Substitutions in a minibinder against Hyphomicrobium ADP-ribose pyrophosphatase

Target sequence: MPRDAHDEACPILHDTAHRTGPWPRAAASAVLFRGESVLLVERGSDPDAGHWSLPGGTIEAGETAEEAARREAHEETGLYGHMEGLAGVYDVIDRDDNGNVVLHYVIACYFGSAVDGQPRPASDVRQAEFVALDKLQDLRLTNGTRCVIEKAWQLLAADVAQAVAKASERE

Starting binder, 67 residues: SRARRIADDYVANSSKLFLLMKIFPDFAKLGNPEFQRLFARLKASKDPEERKELMAQMIDIISEASQ

The structures and binding outcomes here are all predictions, with no experimental measurements behind them.

1. For S15L/K16F, the model expected binding to fall sharply. The binder's Ser15 had hydrogen-bonded to the backbone of target Gly35 and rested against Trp153, while its Lys16 had formed a salt bridge with target Glu84 and lain along Leu156 and Val160. The mutant could not be placed reliably. Neither new side chain can make those polar bonds, so either could have been responsible.

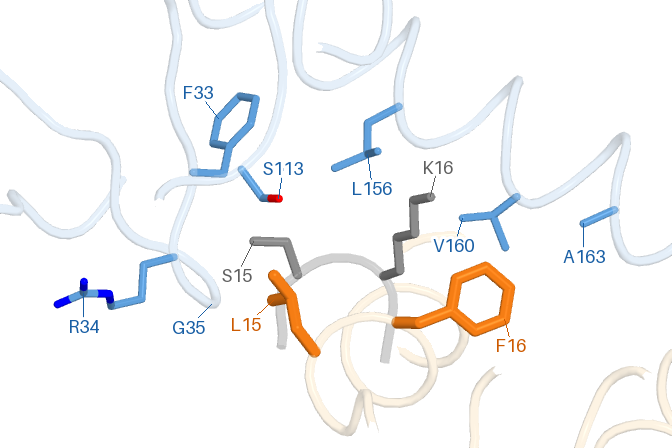
S15L/K16F near target Gly35, Leu156 and Val160, with old side chains in gray, new ones in orange and target residues in blue. Throughout, dashed lines are the polar contacts of just the one model drawn; the text follows the consensus of the predictions, so the two can differ.

2. The binder was changed by F18R/I59L, and the predicted outcome was a decline in binding. Unlike Phe18, Arg18 missed target Trp153, lying against Gly35 and Glu36. Leu59 only grazed target Val164, which Ile59 had packed against. The binder's Lys22 gained a salt bridge to Glu36 and its Ser63 bonded to the Ala167 backbone, but its Asn13 lost a hydrogen bond to target Ser113. Looser packing may have outweighed the gains.

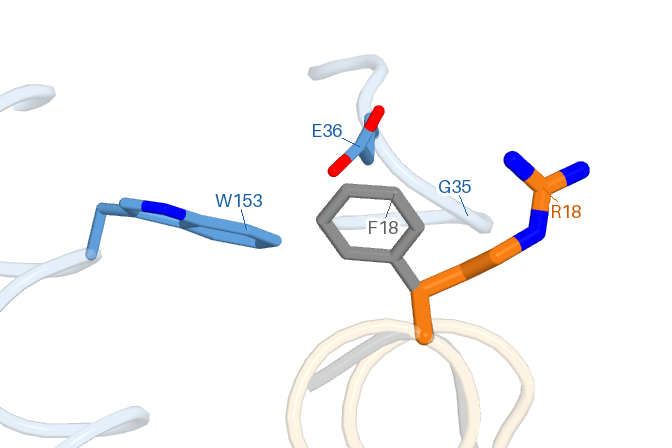
F18R beside target Gly35, Glu36 and Trp153.

3. D9E/L17T/S66Q made the binder engage the target far better in the prediction. Positions 9 and 17 had no lasting target contact before or after. Gln66, longer than serine, settled against target Ala165, and the binder's Ser63 gained hydrogen bonds to the backbones of Ala165, Ala167 and Ser168. A firmer grip on the end of this target helix was the likely explanation, though no substitution was tested alone. This mutant became the working design.

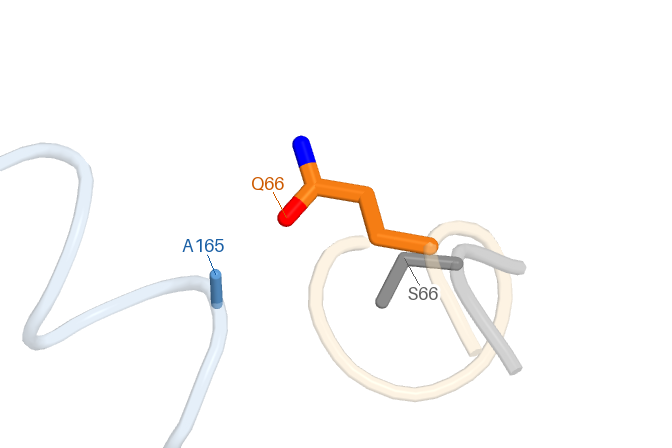
S66Q beside target Ala165.

4. Next came K16P/D60E/Q67R, which was predicted to hurt binding badly. No dependable complex emerged. Proline lacks the charge Lys16 had offered target Glu84 and tends to disrupt helices, making it the chief suspect. However, the mutant also replaced Gln67, which had hydrogen-bonded to target Ser168, and Asp60, which had brushed that residue.

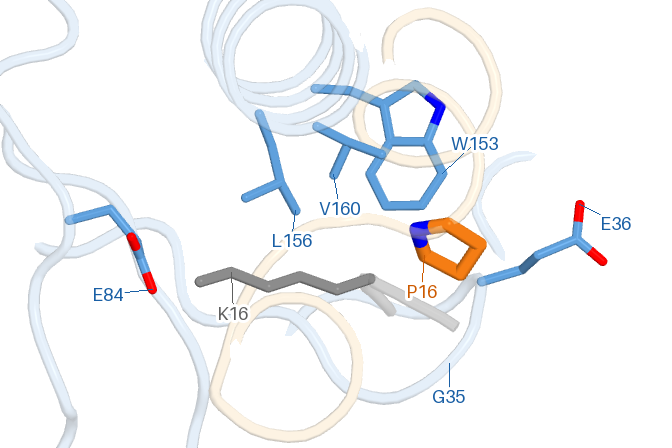
K16P laid onto the earlier design's pose, near target Glu84, Leu156 and Val160.

5. Versus the working design, F18A/D60Q was predicted to be the stronger binder. Ala18 kept touching target Glu36 but gave up Trp153, so the aromatic contact appeared dispensable. Neutral Gln60 reached target Ser168 more fully than aspartate had, and the binder's Ser63 also packed there. Binder Lys22 gained a salt bridge to Glu36, while Ser15 lost a bond to the target's Arg34 backbone. Either substitution could have supplied the benefit, and both were carried forward.

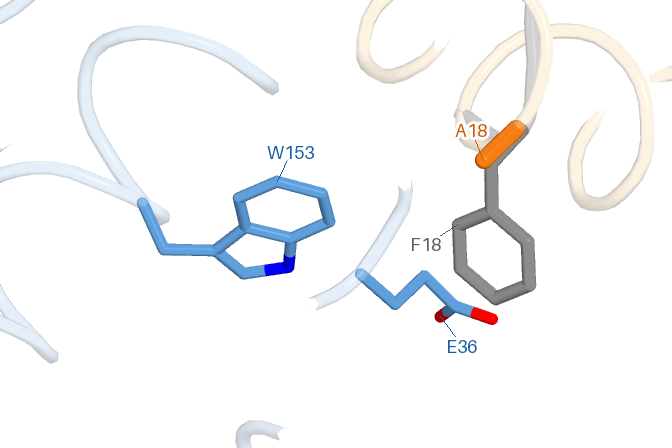
F18A beside target Glu36 and Trp153.

6. For L30Q/K46T, the model expected binding to hold. Neither position, one in the binder's second helix and one in a loop, contacted the target consistently before or after, which probably explained the tolerance. The working design stayed as it was.

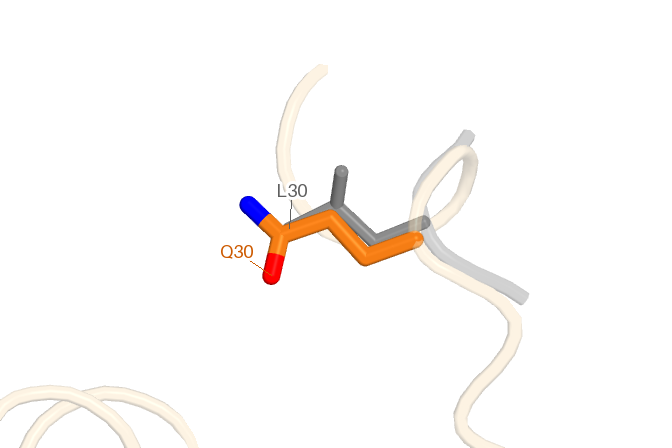
L30Q, with no target residue close enough to be drawn.

7. With A18D/L20A, the computed outcome was a steep decline in binding, and the mutant found no convincing pose. Ala18 had sat against target Glu36, where an aspartate would risk charge repulsion. Leu20 had only skimmed target Val160 and Val164, but shortening it might have weakened the binder's own core. The two effects could not be separated.

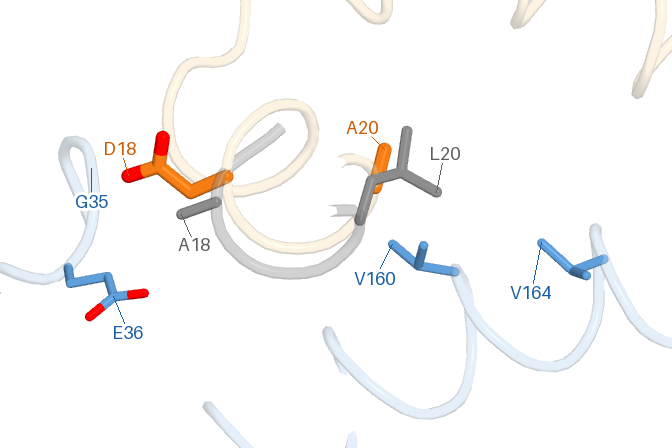
A18D/L20A near target Gly35, Glu36, Val160 and Val164.

8. R4Q/L30Q left the modelled binding about the same. Position 4, in the binder's first helix, had no persistent target partner as arginine or glutamine, and position 30 again had none. Neither substitution was kept.

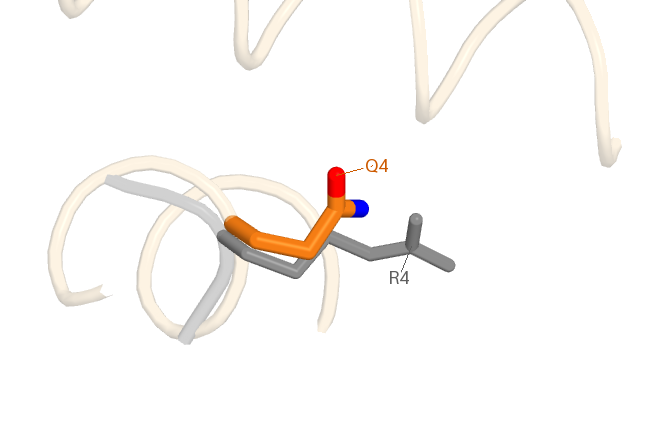
R4Q, with no target residue near enough to be shown.

9. Then came K52A/I62V, which did little to predicted binding. Position 52 stayed out of the interface, and Val62, one carbon smaller than isoleucine, preserved the hydrophobic contact with target Val164. The binder's Ser15 regained its bond to the Arg34 backbone, while its Glu9 came near the like-charged target Glu84. The working design was retained.

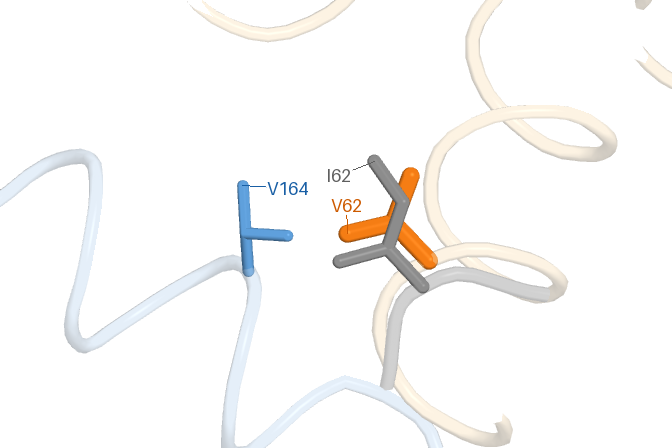
I62V beside target Val164.

10. Against the working design, R2D/K16I was expected to be a much weaker binder. Asp2 still touched target Ala167 but lost arginine's hydrogen bond to the Lys166 backbone, and it brought negative charge toward the target's acidic tail. Ile16 retained target Val160 but lost Leu156 and the Glu84 salt bridge. Both substitutions removed positive charge near glutamates, a plausible shared cause.

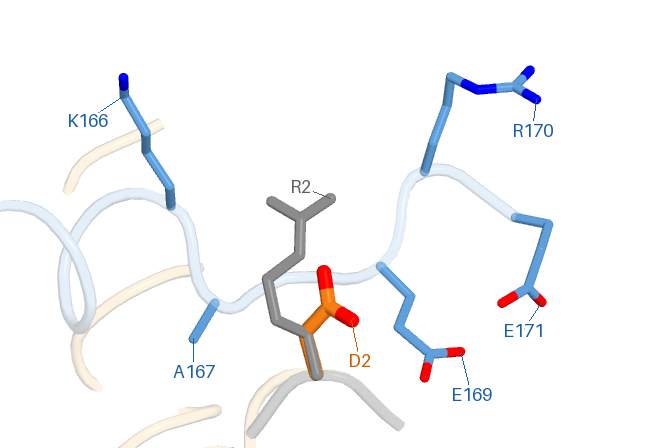
R2D near target Lys166, Ala167, Glu169 and Glu171.

11. For Y10F/I62V, the model expected binding to stay roughly level. Phe10 covered target Val160 as tyrosine had, suggesting that the hydroxyl contributed little, and Val62 again maintained contact with target Val164. These conservative substitutions were not adopted.

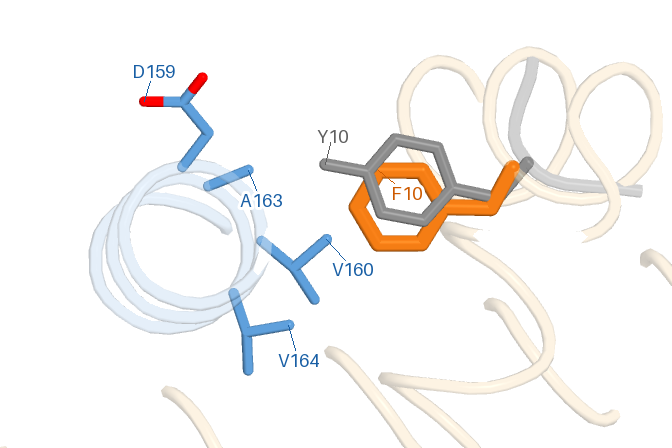
Y10F near target Asp159, Val160, Ala163 and Val164.

12. The binder received R5Y/Y10W, and the predicted result was a decline in binding. Arg5 had formed a salt bridge with target Glu171, whereas Tyr5 found no stable partner. Trp10 spread beyond target Val160 onto Ala163 and Val164. The wider contact may have failed to repay the lost charge pair, or the larger ring may itself have fitted poorly.

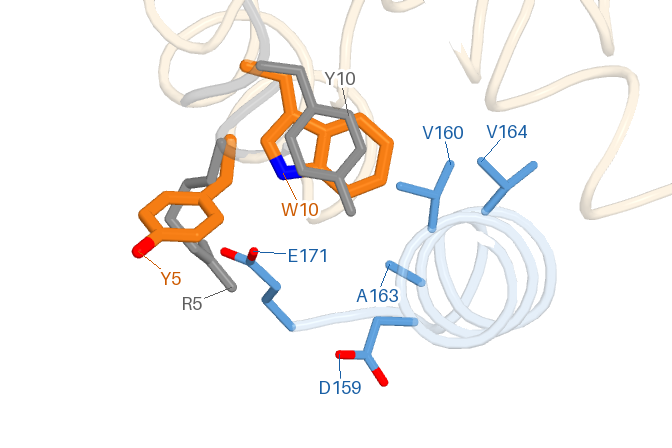
R5Y/Y10W near target Val160, Ala163, Val164 and Glu171.

13. P25S/E53D made the binder hold the target better, according to the model. Neither position contacted the target steadily, before or after. Elsewhere, binder Ile23 gained packing against target Val160 and Ala161, and Gln67 bonded to Ser168, while Lys22 lost its salt bridge to Glu36. Removing proline may have let the second helix settle, but the contacts did not establish a cause. This mutant became the working design.

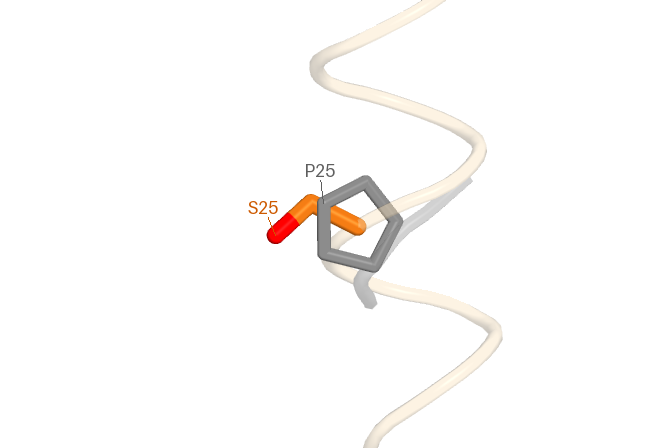
P25S, with no target residue within drawing range.

14. K16N/S63G followed, and it was predicted to hurt binding severely. Asn16, short and neutral, kept target Val160 but lost Glu84 and Leu156. Ser63 had hydrogen-bonded to the backbones of target Val164, Ala165, Ala167 and Ser168, and to the Ser168 side chain. Glycine, which has no hydroxyl and favors helices poorly, left only glancing contacts. Both losses probably mattered.

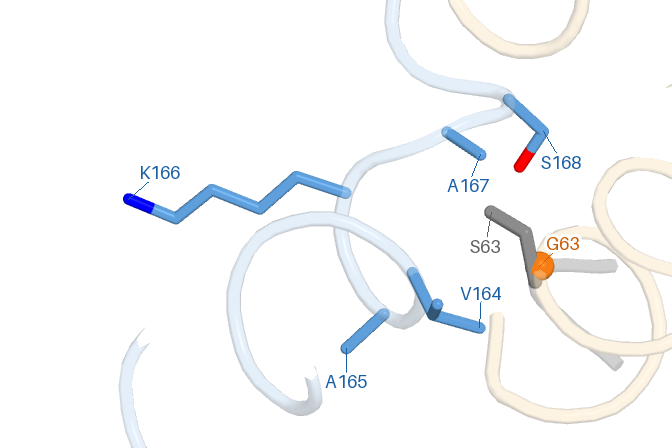
S63G beside target Val164, Ala165, Ala167 and Ser168.

15. Compared with the working design, I6S/L20T was modelled as a far weaker binder. Ile6 had covered target Ala163 and Ala167, but Ser6 merely brushed Ala163. Thr20 kept only a faint contact with target Val160. Binder Arg2 and Ala3 gained bonds to the backbones of Glu169 and Ala167, respectively, while Asn13 lost Ser113. The new bonds apparently could not make up for replacing hydrophobic side chains with small polar ones.

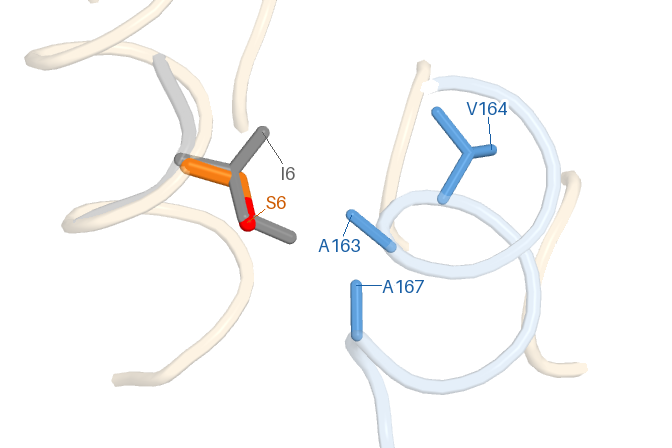
I6S near target Ala163, Val164 and Ala167.

16. For R5N/I23Y, the model expected binding to fall. Asn5 lost the salt bridge to target Glu171. Tyr23 kept target Ala161 but traded Val160 for Val164, while binder Leu20 moved against Val160. Binder Asn13 lost its bond to Ser113, and Ser63 and Gln66 lost packing against Ser168 and Ala165. The bulky ring may have shifted the binder, although the missing charge could also explain the decline.

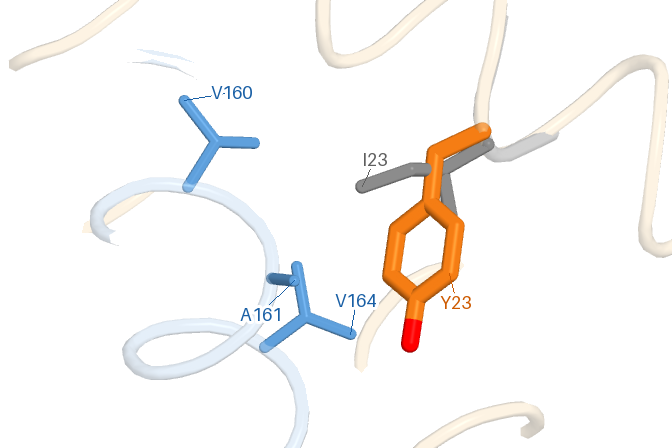
I23Y beside target Val160, Ala161 and Val164.

The best design overall was mutant 13, carrying D9E/L17T/F18A/P25S/E53D/D60Q/S66Q. It had a confidently modelled interface and was predicted to bind far better than the starting binder.

Final sequence: SRARRIADEYVANSSKTALLMKIFSDFAKLGNPEFQRLFARLKASKDPEERKDLMAQMIQIISEAQQ

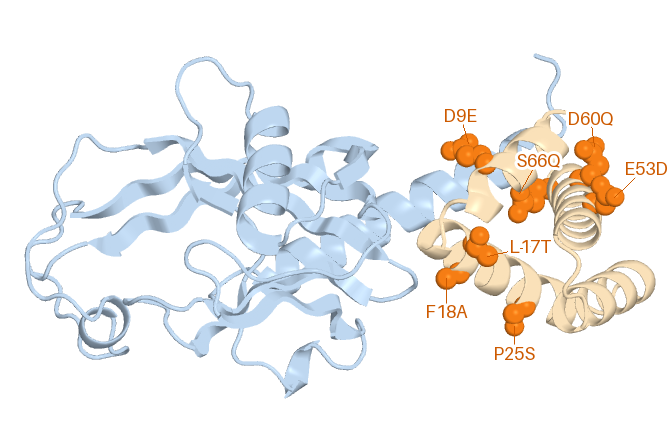
The whole final complex, with the target pale blue, the binder pale orange and side chains that differ from the start as orange spheres.

The predictions favor a binder that covers the target helix from Trp153 to Ala167 with hydrophobic side chains: Ile6, Tyr10, Leu19, Ile23, Ile59 and Ile62. Phenylalanine at 10 and valine at 62 were tolerated, whereas mutants with larger rings at 10 or 23, leucine at 59, serine at 6 or smaller residues at 20 fared worse.

Around that patch, they favor positive charge, with binder Lys16 facing target Glu84 and Arg2 and Arg5 facing Glu171. Every mutant that replaced Lys16 fared far worse. They also favor hydrogen bonding from binder Asn13 to target Ser113, from Ser14 and Ser15 to the backbone around Gly35, and from Ser63 and Gln67 to the end of the target helix. Glutamines at 60 and 66, alanine at 18 and serine in place of Pro25 accompanied predicted gains.

The predictions argue against removing those positive charges, putting a charged residue at 18 or stripping Ser63 of its hydroxyl. Because substitutions always came in groups, each single-position preference remains an inference.